# Variants of a minibinder against a phage endodeoxyribonuclease

The target is an endodeoxyribonuclease protein from unclassified Caudoviricetes.

Target sequence: MRDVSLDIETLGTKPGSIILSIGAVAFDPEDYNPERLWSGAYYRNISVLSSIMRGMTMDEESVKWWVDPERDAARAAFDSDELSLPDALREFAGWFGAVPGGVRHIYAKPPSFDCVLIEGAFRRANVPVPWGFRQPRCVRTVLDWSGFDAKTVPFNGTKHHALDDAIHQATVVQMAKAAMR

Starting binder sequence: NEKDEWIANFLDSLLSLKDPKYALGILTMAKILLRAAQKFPDVSPELKQKMKDKVDRFEKRIQ

A model of the two together, with the target as the first chain:
């Protein structure tokens, strides 16, 4: 059984905000294995221009956060190949649909941000959302119930890189669920 | 056209952040936008040049 861990990076926090990138991994939440934590990965930069041309927006606080020198490393990820908004969303939906055995749940922290914003982007691009409304799950709820301290999980890669964040998030879910057993 | 206006307004908003702490980050984001716009025929040649001029002026001011 496979679940997906999703992270997006954005220029705002409300529906309609520009999405800069999508990061996702396929993983088994019940099978923490330090030698193999996830089974498939997705990363895509989305053209800011494509999003602006579709009326998507930014807010000042999010822009200030990204342009802050503390984010120099994370910002470097956006200087690579991008796709238009519709092409990126079709590519991501194709990746999601190709997960072996299908996807049971999609995790975000929280889905009221990542899933809501990306679903809004799917609507603007006229691309069908690849999951049903019952599939999102909240990492914060898993942490609350497990009592697991996410700070004990080492971060590998670049913080605020959508793929590296999605990998870390999947590991956190796996360890939190193991702690509940 | 209307899309050109949206793009120009977005760039103006980005470049309006005046705090010197953010200047290099703003320049990086503006250059990414400019490079994307240069590749797209749907953006008018006039807007492409305006964007380049604005980014160049901003870069000179922060040097």
């Amino acid at each position: 059984m496979r679940d997906v861990s999703l992270d997006i990076e954005t220029l705002g926090t409300k529906p309609g905000s520009i999405i800069l990138s999508i990061g996702a991994v396929a993983f088994d939440p019940e099978d923490y294995n330090p030698e193999r934590l996830w089974s498939g990965a997705y990363y895509r930069n989305i053209s800011v221009l494509s999003s602006i041309m579709r009326g998507m927006t930014m807010d000042e606080e999010s822009v200030k956060w990204w342009v802050d020198p503390e984010r120099d490393a994370a910002r470097a990820a956006f200087d690579s190949d991008e796709l238009s908004l519709p092409d990126a969303l079709r590519e991501f939906a194709g990746w999601f649909g190709a997960v072996p055995g299908g996807v049971r749940h999609i995790y975000a922290k929280p889905p009221s941000f990542d899933c809501v914003l990306i679903e809004g982007a799917f609507r603007r691009a006229n691309v069908p959302v690849p999951w049903g409304f019952r599939q999102p799950r909240c990492v914060r709820t898993v942490l609350d119930w497990s009592g697991f301290d996410a700070k004990t999980v080492p971060f590998n890669g670049t913080k605020h890189h959508a793929l590296d964040d999605a990998i870390h998030q999947a590991t956190v879910v796996q360890m939190a669920k193991a702690a509940m057993r | 056209n209307e899309k050109d206006e949206w793009i120009a307004n977005f760039l103006d908003s980005l470049l309006s952040l005046k705090d010197p702490k953010y200047a290099l980050g703003i320049l990086t984001m503006a250059k990414i936008l400019l490079r994307a716009a240069q590749k797209f025929p749907d953006v008018s040649p006039e807007l492409k040049q305006k964007m380049k001029d604005k980014v160049d002026r901003f870069e000179k001011r922060i040097q």

All structures and changes in binding described here come from computation, not experiment.

1. Asp19, in a binder loop, has no steady contact with the target. What does D19E do to the starting design? Result: The variant is a far better predicted binder and becomes the working design. Glu19 only grazes target Lys64, but its extra methylene probably brings the negative charge closer to that lysine.

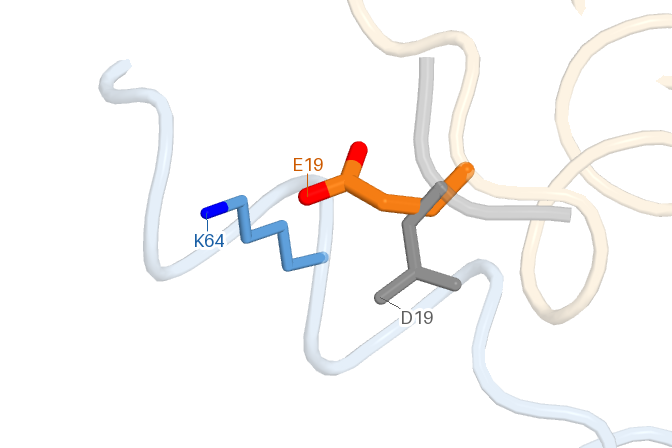
D19E near target Lys64, with the old side chain gray, the new one orange and the target's residue blue. These views use one predicted model apiece and draw its polar contacts as dashes; a bond that most other predictions lack is treated as absent in the text.

2. Thr28, in the binder's second helix, also lacks a steady partner. How does T28E fare? Result: It is predicted to strengthen binding and is kept. Glu28 forms a salt bridge with target Arg75, a likely source of the gain that neutral threonine cannot offer.

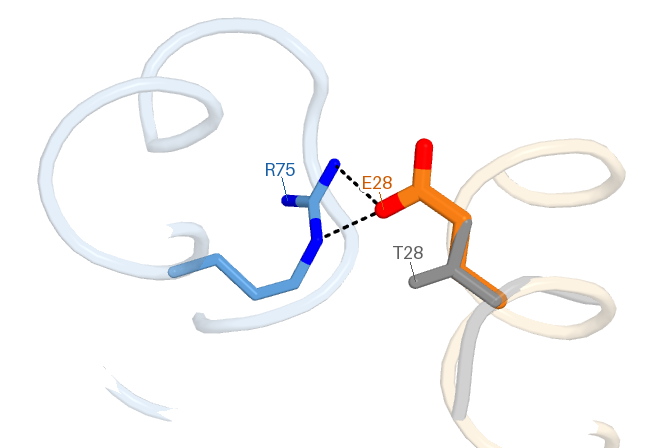
T28E beside target Arg75.

3. Binder Lys21, in the second helix, makes a salt bridge with target Asp68 and rests against Pro69. What follows from K21H? Result: The variant underperforms badly in silico, so Lys21 stays. Histidine still meets Pro69 and hydrogen-bonds to Asp68, but it is mostly uncharged, which suggests that the charge pairing matters.

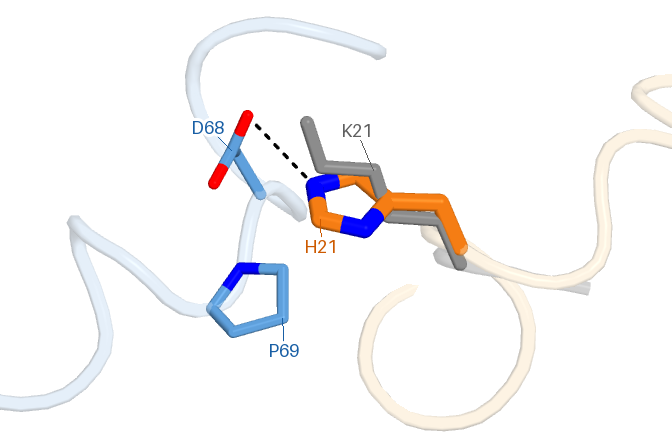
K21H with target Asp68 and Pro69.

4. Phe40, in a binder loop, lies against target Leu49 and Met53. What is the effect of F40N? Result: The mutation is expected to help and joins the working design. Asn40 touches the same residues, and binder Val43 now reaches Met53. The smaller, polar side chain may let the loop settle closer.

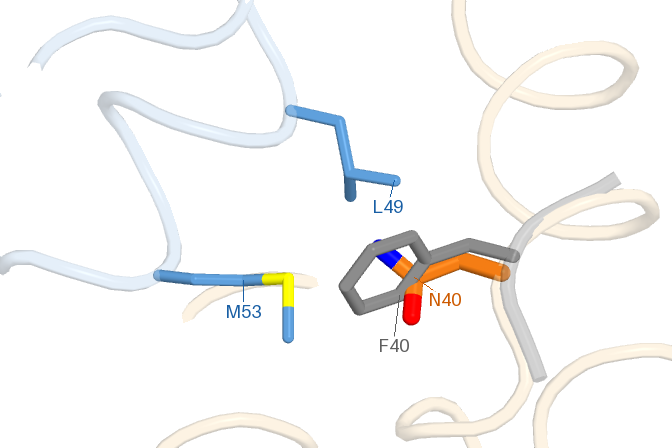
F40N with target Leu49 and Met53.

5. In the binder's second helix, Leu33 contacts target Leu49 and Ile52, while Ala37 just brushes Leu49. How does L33W+A37V compare? Result: It is a much poorer predicted binder and is dropped. Trp33 adds target Val48 and Val37 leans on Leu49, but binder Ile7, Ala36 and Val43 lose contact with target Ile52, Leu49 and Met53, respectively. Crowding is plausible, though neither mutation can be blamed alone.

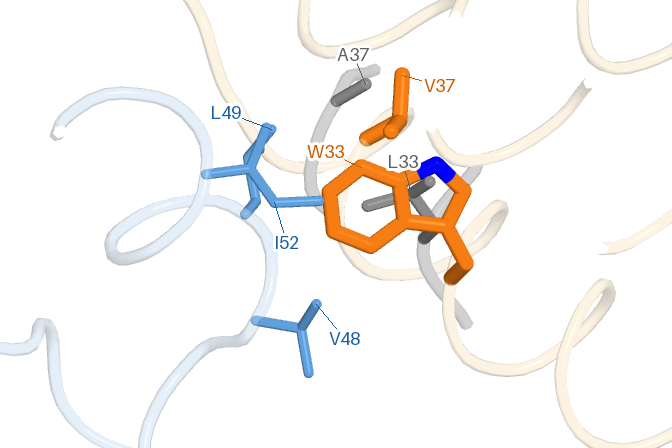
L33W+A37V with target Val48, Leu49 and Ile52.

6. In the working design, loop residue Glu19 now forms a salt bridge with target Lys64. What happens with E19W? Result: It is predicted to weaken binding, and Glu19 remains. Trp19 spreads over target Glu60, Val63 and Lys64, but its salt bridge is gone, as is the one from binder Lys21 to target Asp68. The added surface apparently cannot repay those losses.

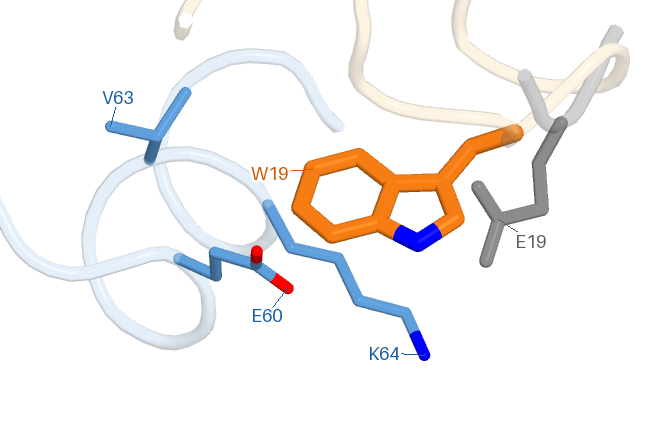
E19W with target Glu60, Val63 and Lys64.

7. Gly25, in the binder's second helix, skims target Val67 and Arg75. What does G25W do? Result: The mutation is expected to hurt greatly and is not kept. Trp25 presses on both residues, while binder Ile26 loses target Val67 and the Lys21 salt bridge breaks. The large ring probably wedges the helix away.

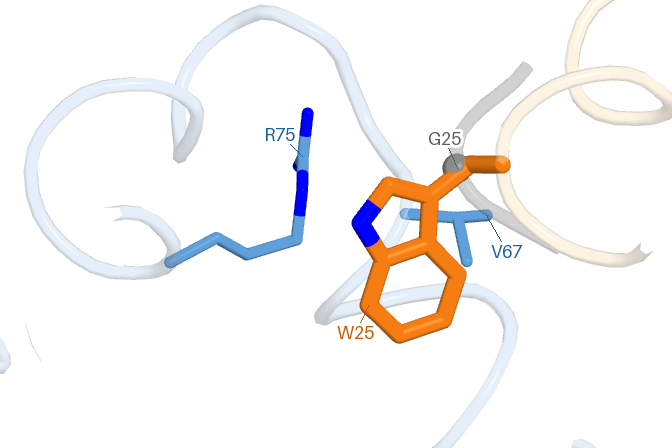
G25W with target Val67 and Arg75.

8. Lys3, in the binder's first helix, touches target Met53. How does K3A fare? Result: Predicted binding is about the same, and the working design keeps Lys3. Alanine also touches Met53, so the long, charged side chain seems dispensable.

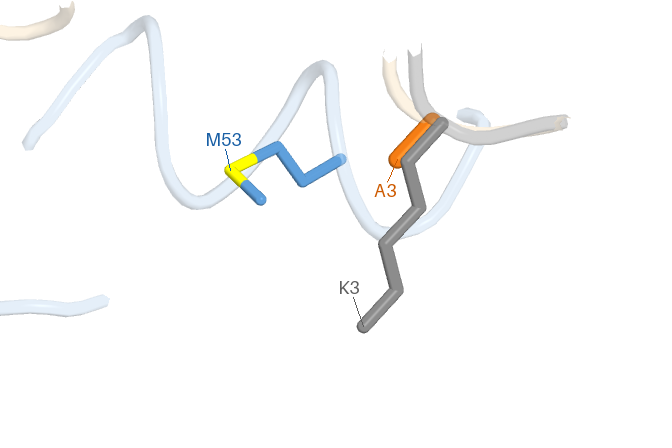
K3A beside target Met53.

9. Trp6, in the same binder helix, covers target Ile52, Met53, Arg54 and Gly55. What comes of W6R? Result: The variant performs comparably in silico, and Trp6 stays. Arg6 retains Ile52 and Gly55 and hydrogen-bonds to the Met53 backbone, perhaps offsetting the loss of the ring.

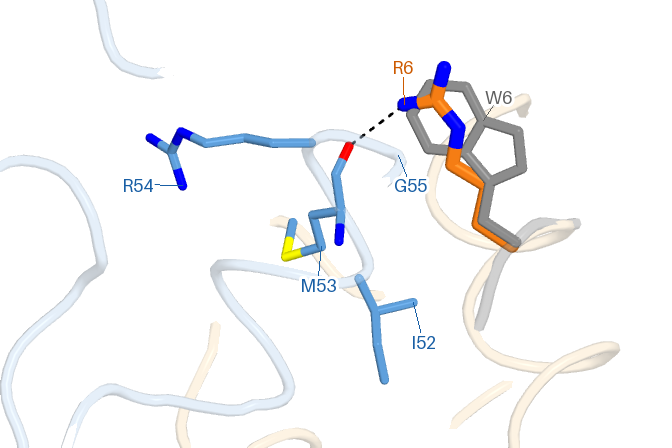
W6R with target Ile52, Met53, Arg54 and Gly55.

10. On the second helix, binder Leu33 sits against target Leu49 and Ile52, and binder Arg35 grazes target Asp79. What is the effect of L33S+R35E? Result: The pair is predicted to weaken binding sharply and is discarded. Neither new residue holds a steady contact. Lost hydrophobic packing, repulsion between Glu35 and Asp79, or both could be responsible.

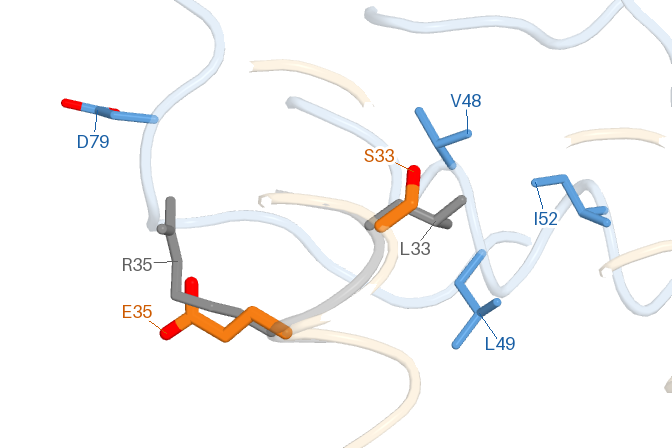
L33S+R35E with target Val48, Leu49, Ile52 and Asp79.

11. Leu17, in a binder loop, contacts target Glu60, Val63 and Lys64. How does L17F compare? Result: Little change in binding is expected, so Leu17 is retained. Phe17 also reaches target Met58, but binder Ile26 loses target Val67, and binder Glu19 sits near the like-charged target Glu60. These effects may cancel.

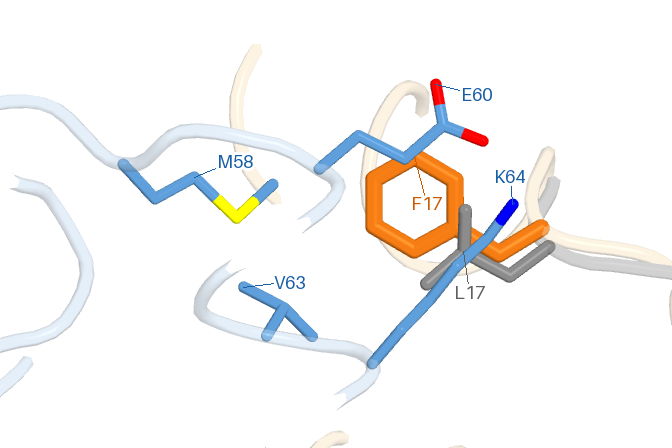
L17F with target Met58, Glu60, Val63 and Lys64.

12. Ala36, in the binder's second helix, rests on target Leu49. What does A36I do? Result: The variant underperforms by a wide margin in silico and is set aside. It cannot be placed reliably on the target, so its contacts offer no explanation. One possibility is that branched isoleucine does not fit.

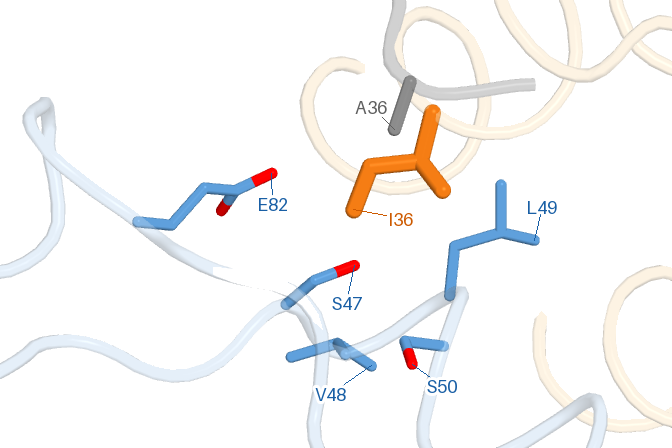
A36I overlaid on the working design's pose, with target Ser47, Val48, Leu49, Ser50 and Glu82.

13. Binder Ala36 therefore still meets target Leu49. What about A36Y? Result: This is a poorer predicted binder, and alanine stays. Tyr36 leaves Leu49 for target Asp79, Ser80 and Asp81, hydrogen-bonding to Asp79, while binder Phe10, Leu17 and Val43 lose some contact. Accommodating the ring seems to shift the binder.

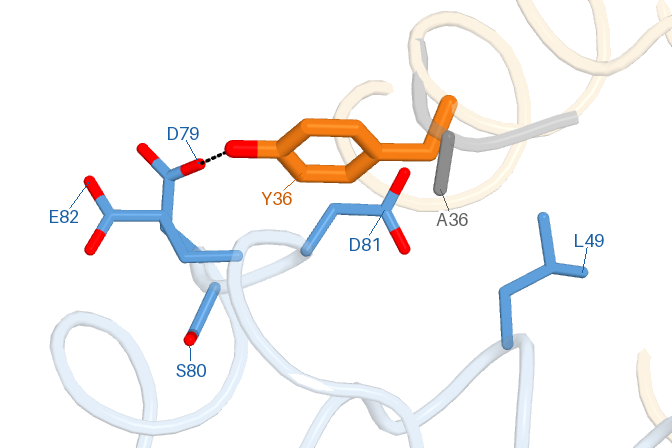
A36Y with target Leu49, Asp79, Ser80, Asp81 and Glu82.

14. Glu28, in the binder's second helix, pairs with target Arg75. What follows from E28D? Result: The two designs are roughly level in silico, and Glu28 is kept. Asp28 preserves the salt bridge, suggesting that charge matters more than length here.

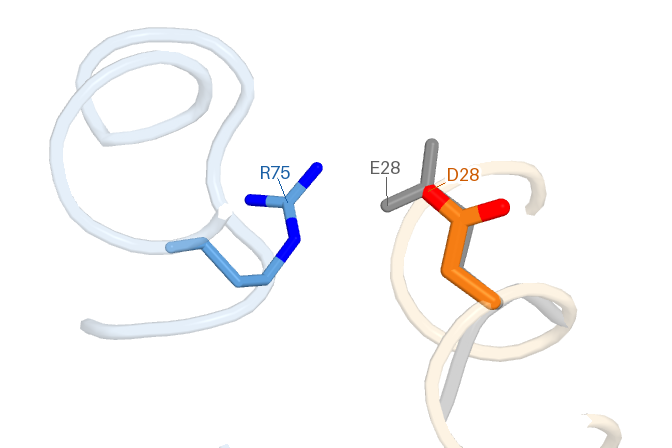
E28D beside target Arg75.

15. Arg35, further along that binder helix, makes only glancing contact with target Asp79. How does R35K fare? Result: Predicted binding hardly moves, and Arg35 remains. Lys35 has no steady partner, so the original contact probably contributes little.

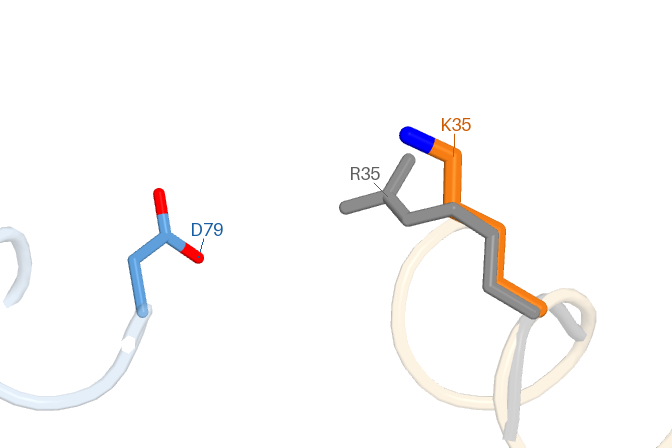
R35K near target Asp79.

16. The binder's loop residue Glu19 is salt-bridged to target Lys64. What is the effect of E19L? Result: It is expected to hurt and is not adopted. Leu19 touches Lys64 without pairing with its charge, and binder Lys21 loses its bridge to target Asp68. As with tryptophan, nonpolar contact seems a poor substitute for the acid.

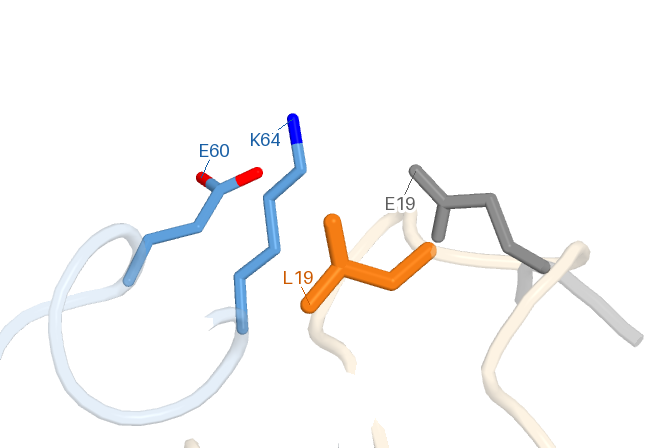
E19L with target Glu60 and Lys64.

17. Phe10, in the binder's first helix, nestles among target Ile18, Val48, Ile52 and Met58, while Ile32, in its second helix, has no steady contact in the working design. What does F10Y+I32K do? Result: The variant outperforms the working design in silico, and both mutations are kept. Tyr10 holds the same partners, while Lys32 hydrogen-bonds to the backbone of target Phe78 and forms a salt bridge with target Glu82. Binder Met29 also gains target Val63. The new polar contacts may explain the gain, but neither mutation is tested alone.

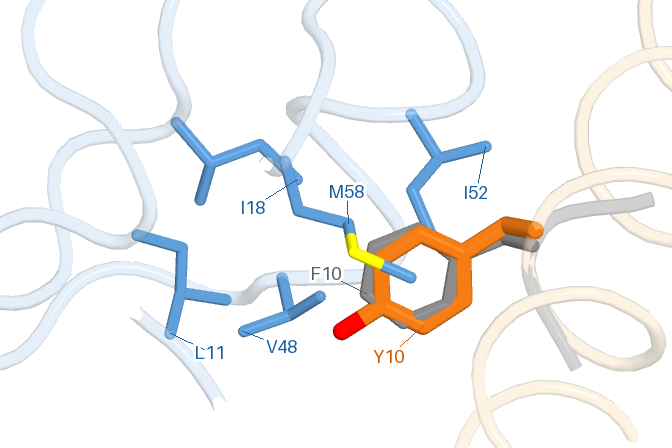
F10Y with target Leu11, Ile18, Val48, Ile52 and Met58.

The best design overall carries F10Y+D19E+T28E+I32K+F40N and is a far better predicted binder than the start.

Final sequence: NEKDEWIANYLDSLLSLKEPKYALGILEMAKKLLRAAQKNPDVSPELKQKMKDKVDRFEKRIQ

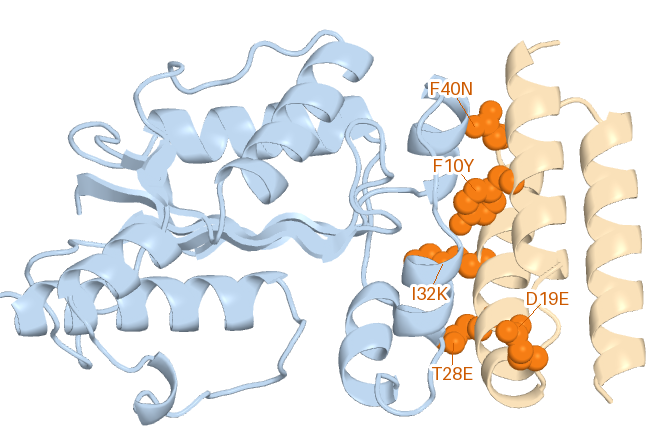
The final complex, with the target pale blue, the binder pale orange and side chains that differ from the start as orange spheres.

Against this target, the predictions favor hydrophobic contacts bordered by complementary charges. Binder Trp6, Ile7, an aromatic residue at position 10, Leu33 and Ala36 cover the target patch around Leu49, Ile52 and Met53. Binder Leu17, Tyr22, Ile26 and Met29 cover the area around target Val63 and Val67. In the binder loop at position 40, asparagine is preferred to phenylalanine.

The favored binder charges are glutamate at 19 for target Lys64, lysine at 21 for target Asp68, and either acid at 28 for target Arg75. Lysine at 32, facing target Glu82, is favored in combination with binder Tyr10. Binder positions 3, 6, 17 and 35 tolerate alanine, arginine, phenylalanine and lysine, respectively.

The predictions disfavor bulky residues at binder positions 25 and 36, both paired mutations that replace Leu33, and giving up the charges at 19 or 21, even for a side chain that touches more of the target.